Designing a minibinder against a Pseudomonas antibiotic biosynthesis monooxygenase family protein

The surface that the binder covers is a stretch of helix, a neighboring strand and the loop between them, with hydrophobic side chains lying among polar and charged ones. It belongs to an antibiotic biosynthesis monooxygenase family protein from Pseudomonas, and the sequence shown may be one domain of it. All structures and binding effects described here come from computation, and none is an experimental result.

Target: MHINAINTLEVRFAEEPDDSFEQRLAVYRERFEAEQGCVGFSVSRSQLEPHLWLLTGHWANAAQMTEHFHTEGMTELVRELVEYQASVNFASFSKVITED

Starting binder, 94 residues: NKKDIKKMIYLLRKQAKIVEKLKKRAEKGEGVEDYIMASLIFRIKLERLFEVVKENPDDKELIEIFKELAEIYKEEFEKLAGIYDDDFFDDFFN

Structure prediction before any mutation:
Amino acid sequence: MHINAINTLEVRFAEEPDDSFEQRLAVYRERFEAEQGCVGFSVSRSQLEPHLWLLTGHWANAAQMTEHFHTEGMTELVRELVEYQASVNFASFSKVITED
Amino acid sequence: NKKDIKKMIYLLRKQAKIVEKLKKRAEKGEGVEDYIMASLIFRIKLERLFEVVKENPDDKELIEIFKELAEIYKEEFEKLAGIYDDDFFDDFFN
């Protein structure tokens, strides 16, 4: 399954999240990866800014990515990030160079 | 506490500026998904501030700040006309 759309949540935490949050992120990742059209979901930390994290979804197409934005799981994740007083920046991207 | 509340307000104002910028692009059909998600983030932060307002019913300055920010949310969503009457807080989270 090819990746044709991606979304990012750029998260800057005010306080370092605890281990229980990382465990819940693993559950969110599993949940999202089970959604139709999800090729992968990753959680990354900036090498230079330890409170800056990047959550990335990889999708087969824009329609399936957009359906994900309206799920309970996405809303629940955003609520948790707000509880950490995080700065959250969402962005979505389409594939520019396609393969035949 | 008051320091945490000031930070909540700061982040919420920052998010409002992001939503406003994205709205202008979305009106041209550009980045509609980004606008929708930025608006969701703004709404969730506003809901959290509302809980703090309910816990501080005598803080008139906080209430006025919340009303200001909630007005921005009203302008971004079509169902909000008339919400700022006596029932605003109940209608907002209905």

At the outset, the binder's second helix makes most of the contacts. Its Met37, Ile41 and Ile44 lie along a hydrophobic strip formed by the target's Phe69, Met74, Val78, Val82, Val88 and Phe90, while its Glu47 and Arg48 form salt bridges with the target's Arg79 and Glu83. From the first helix, Leu11 rests on the target's Gln85 and Ser87. Each variant is built on the best design so far, called the parent, and compared with it.

1. What happens when Lys7, in the binder's first helix, is changed to Arg? The substitution is predicted to boost binding. The lysine only grazes the target's Ala14 and Gln85, whereas the arginine settles against Ala14 and hydrogen bonds to the backbone of Gln85. Both side chains are positive, so the gain probably comes from arginine's longer reach and its flat guanidinium group, which is well suited to donating hydrogen bonds to an exposed loop backbone. This variant becomes the parent.

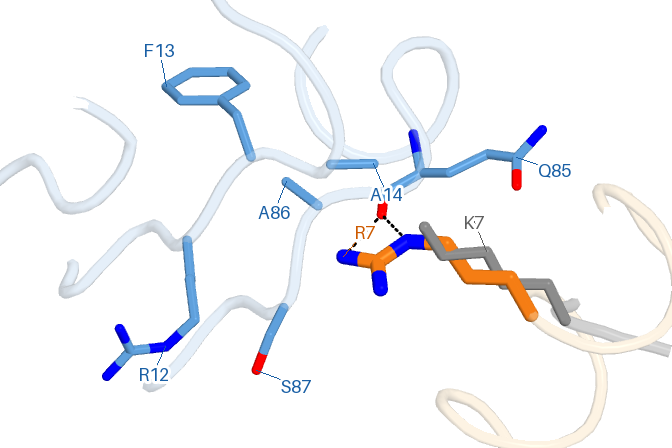
Lys7 to Arg, with the old side chain in gray, the new one in orange and the target's residues, including Ala14 and Gln85, in blue. In every panel, a dashed line is a polar contact in that particular model; a bond that most other predictions lack is treated as absent in the text.

2. How does the binder respond to Gln15 to Lys, farther along the same helix? The modelled interface deteriorates sharply. The glutamine brushes the target's Val88, but the lysine finds no lasting contact, and the binder shifts. Its Glu33 and Leu40 gain contacts with the target's Met65 and Thr75, while Arg7 loses its hold on Ala14 and Gln85, and the binder's Asp4 leaves Gln85 too. A positive charge may be poorly tolerated beside the hydrophobic valine, though the faint original contact hardly explains so large an effect. The parent is kept.

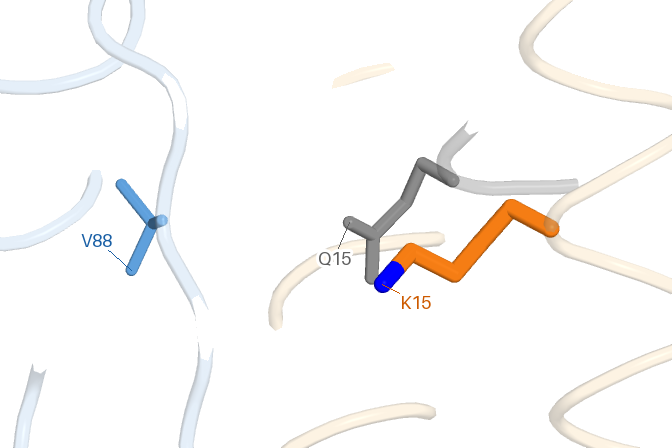
Gln15 to Lys, shown with the target's Val88.

3. What comes of combining Asp34 to Arg, Ile41 to Val and Arg48 to Gln in the second helix? Together they are predicted to diminish binding greatly. Asp34 lies against the target's Phe90 and hydrogen bonds to Ser92, whereas the arginine merely skims Phe90 and Ala91. The shorter Val41 gives up the packing on Val88 and only grazes Val78 and Val82. Gln48, being uncharged, cannot keep the salt bridge to Glu83, and it loosens against Val82. The binder moves, gaining contacts with the target's His70, Thr75 and Val78 but losing those made by Asp4 and Arg7. Any of these substitutions could be responsible, and none is carried forward.

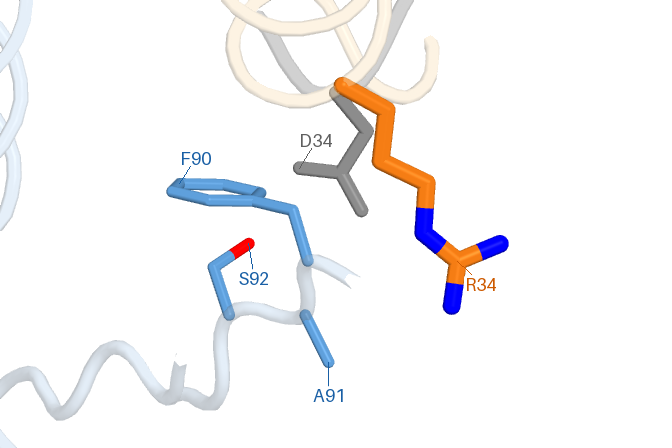
Asp34 to Arg, shown with the target's Phe90, Ala91 and Ser92.

4. What is the effect of Leu11 to Asp in the first helix? It is predicted to be deleterious. Leucine covers the target's Gln85 and Ser87, while aspartate makes no persistent contact. The binder again shifts, and although its Arg48 now presses against the target's Glu83, Asp4 and Arg7 lose their contacts. A short, charged side chain that prefers water is probably a poor replacement for the nonpolar bulk that seats this helix. Leu11 stays.

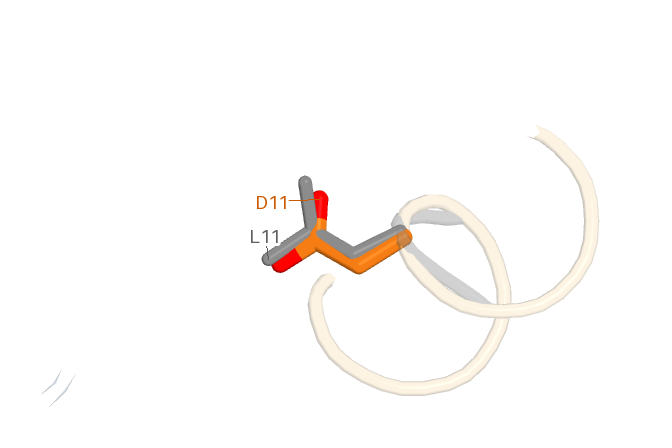
Leu11 to Asp, with the old binder laid onto the new pose and no target residue close enough to be drawn.

5. Does Met8 to Leu, also in the first helix, make a difference? The substitution is predicted to be neutral. Methionine and leucine each make only glancing contact with the target's Gln85. Exchanging a flexible hydrophobic side chain for a branched one of similar size apparently matters little at this edge of the interface, and the parent keeps Met8.

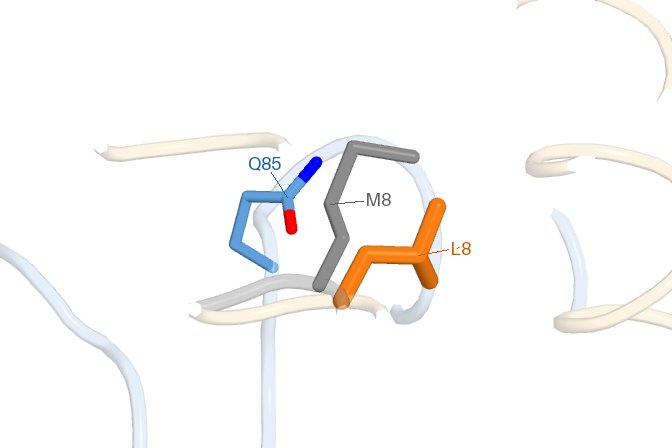
Met8 to Leu, shown with the target's Gln85.

6. What about Lys2 to Glu, a charge reversal at the start of the first helix? Predicted binding is essentially unchanged. Neither side chain holds a contact with the target, so the charge is probably too exposed to solvent to affect the interface. The substitution is not retained.

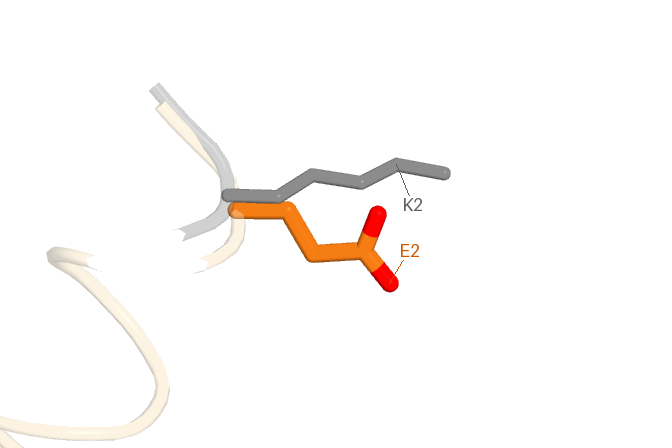
Lys2 to Glu, with no target residue close enough to be drawn.

7. How does the binder fare with Arg7 to Met? This substitution is predicted to diminish binding. Methionine lies against the target's Gln85, but the backbone hydrogen bond and the contact with Ala14 are gone, as is the contact between the binder's Asp4 and Gln85. Methionine offers length without a hydrogen bond donor, and the earlier lysine offered charge without a firm contact. The comparison suggests that this position benefits from the guanidinium group itself, and Arg7 remains.

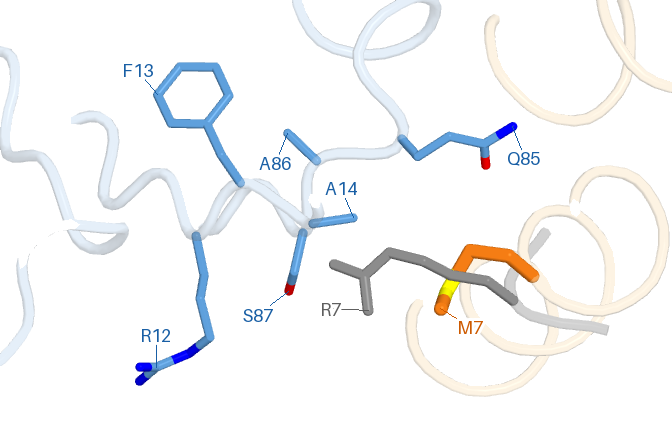
Arg7 to Met, shown with target residues including Ala14 and Gln85.

8. What follows from Lys45 to Gln in the second helix? The modelled interface improves. In the parent, the lysine rests on the target's Val82 and hydrogen bonds to the backbone of Ala86. Glutamine keeps the packing on Val82 but lacks that bond, so the contacts alone do not account for the gain. One possibility is that a neutral amide is easier than a charged amine to shield from water beside the valine. The variant, carrying Arg7 and Gln45, becomes the parent.

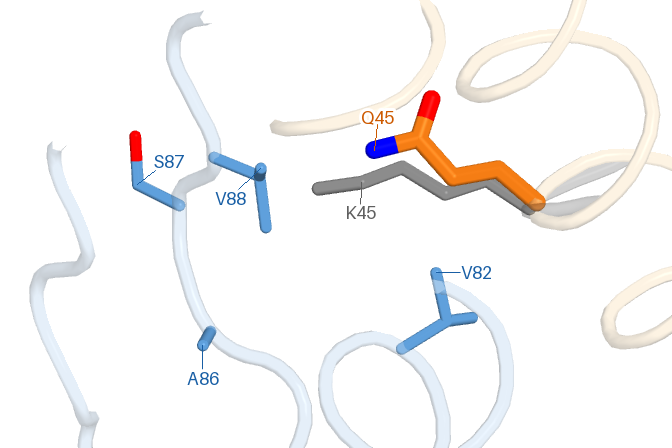
Lys45 to Gln, shown with the target's Val82, Ala86, Ser87 and Val88.

9. Does Glu33 to Asp, near the start of the second helix, alter the picture? The modelled interface is about as good as before. Both acidic side chains sit against the target's Thr66 and Phe69, and the shorter aspartate adds a hydrogen bond to Thr66. That bond may bring little net benefit because water can satisfy the same groups. The parent retains Glu33.

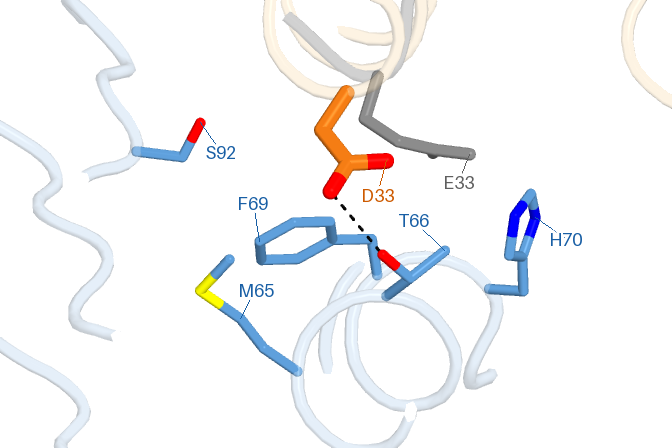
Glu33 to Asp, shown with target residues including Thr66 and Phe69.

10. What if Glu33 to Asp is joined by Asp34 to Glu and Ile44 to Leu? The combination is predicted to be beneficial. Asp33 again hydrogen bonds to the target's Thr66. Glu34 preserves the contact with Phe90 and the hydrogen bond to Ser92, and also bonds to the backbone of Ser92. Leu44 stays on Val78 and Arg79 but, unlike isoleucine, does not engage Val82. Elsewhere, the binder's Ile36 and Leu40 come to rest on the target's His70 and Thr75, while Arg48 loses its salt bridge to Glu83.

The helix may simply sit better along the target, helped by glutamate's reach or leucine's shape. Asp33 was neutral alone and the other substitutions were not tried separately, so none can take the credit. All three pass into the new parent.

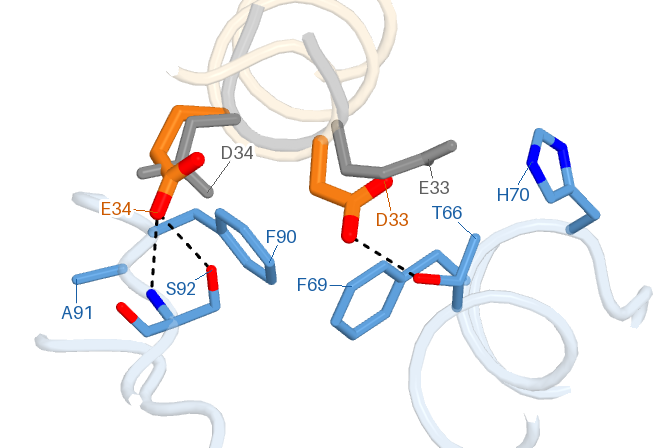
Glu33 to Asp and Asp34 to Glu, shown with target residues including Thr66, Phe69, Phe90 and Ser92.

11. What does Ile5 to Met do in the first helix? It leaves predicted binding much as it was. Neither residue stays in touch with the target, and the side chain remains hydrophobic, so the interface probably senses little change. Ile5 is kept.

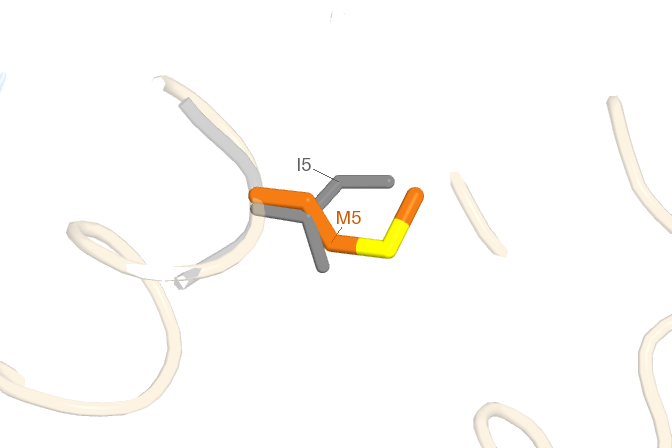
Ile5 to Met, with no target residue close enough to be drawn.

12. Is there any consequence to Tyr35 to Phe in the second helix? The predicted effect is neutral. Although its neighbors Glu34 and Ile36 touch the target, position 35 makes no sustained contact with either ring. Removing the hydroxyl therefore takes away no interaction with the target, and the parent stays as it is.

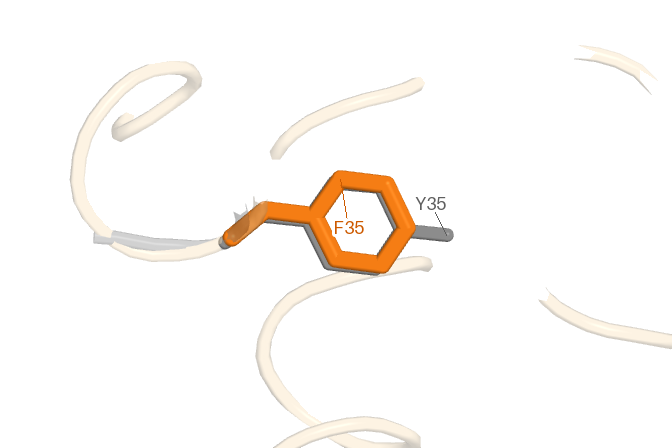
Tyr35 to Phe, with no target residue close enough to be drawn.

13. How does Ile18 to Lys, in the first helix, turn out? The modelled interface neither improves nor deteriorates appreciably. Isoleucine has no regular contact with the target, while the longer lysine reaches Asn89 and forms a hydrogen bond. Holding a flexible side chain still for a peripheral bond may cost about as much as it returns. The substitution is not adopted.

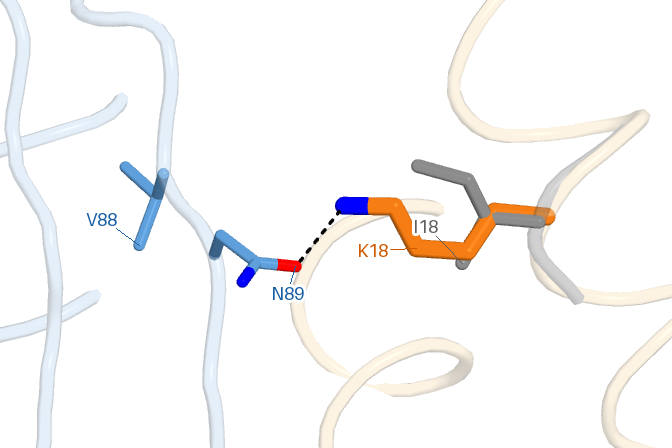
Ile18 to Lys, shown with the target's Val88 and Asn89.

14. What is the result of Ile36 to Thr in the second helix? Binding is predicted to stay about the same. Isoleucine leans on the target's His70, and the smaller, more polar threonine only just reaches it. That packing therefore seems to contribute little, even though it appeared with the last change of parent. Ile36 remains.

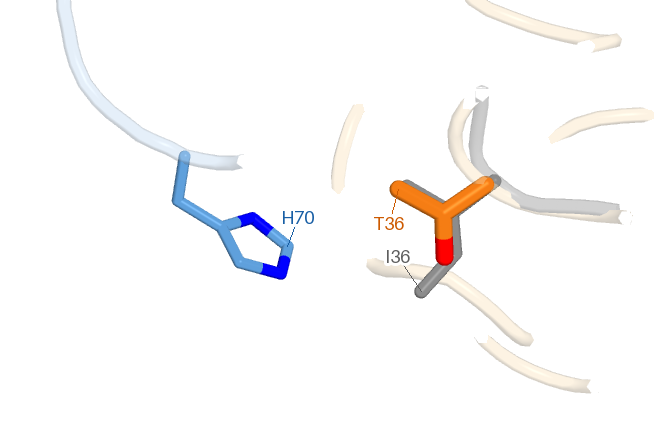
Ile36 to Thr, shown with the target's His70.

15. How does Met8 to Leu behave in the present parent? Once more it is predicted to be neutral. Methionine now sits more firmly against the target's Gln85, and leucine reduces this to a light touch. With the same outcome in both parents, close packing from position 8 appears to be optional. The methionine is retained.

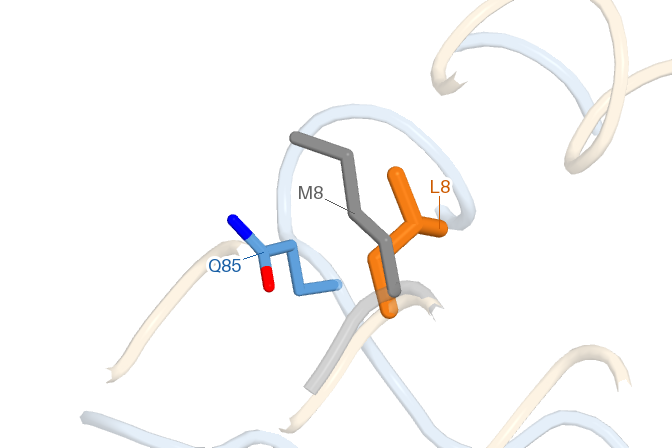
Met8 to Leu in the later parent, shown with the target's Gln85.

16. What happens with Glu27 to Ala, toward the end of the first helix? Predicted binding hardly moves. Neither residue has a stable contact with the target, and alanine suits a helix, so losing the charge probably disturbs little. The parent is unchanged.

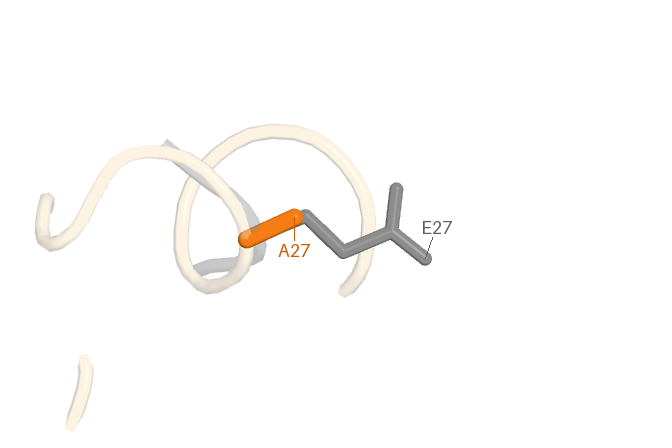
Glu27 to Ala, with no target residue close enough to be drawn.

The best design overall is variant 10, which carries Lys7 to Arg, Glu33 to Asp, Asp34 to Glu, Ile44 to Leu and Lys45 to Gln. It is predicted to bind far better than the starting design, and its interface is modelled with confidence.

Final binder: NKKDIKRMIYLLRKQAKIVEKLKKRAEKGEGVDEYIMASLIFRLQLERLFEVVKENPDDKELIEIFKELAEIYKEEFEKLAGIYDDDFFDDFFN

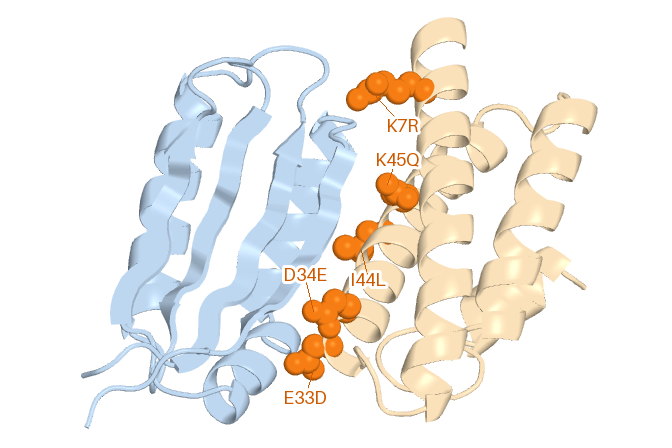
The whole final complex, with the target in pale blue, the binder in pale orange and the side chains that differ from the start as orange spheres.

What, then, does this target want from a binder? The predictions favor a first helix secured around the target's Gln85, with arginine at position 7 to bond to the backbone and a hydrophobic side chain such as leucine at 11. On the second helix, the favored design lays nonpolar Met37, Leu40, Ile41 and Leu44 along the target's Phe69, Met74, Thr75, Val78, Val88 and Phe90, although their separate contributions are untested. It has acidic residues at 33 and 34 to hydrogen bond with the target's Thr66 and Ser92, and glutamine is preferred to lysine at 45, beside Val82.

The predictions argue against methionine at 7, aspartate at 11, lysine at 15 and the combination of Arg34, Val41 and Gln48, all of which cost the binder its hydrogen bond to the backbone of the target's Gln85. Positions 2, 5, 8, 18, 27, 35 and 36 tolerate the substitutions tried, and an added hydrogen bond at the rim does not by itself raise predicted binding.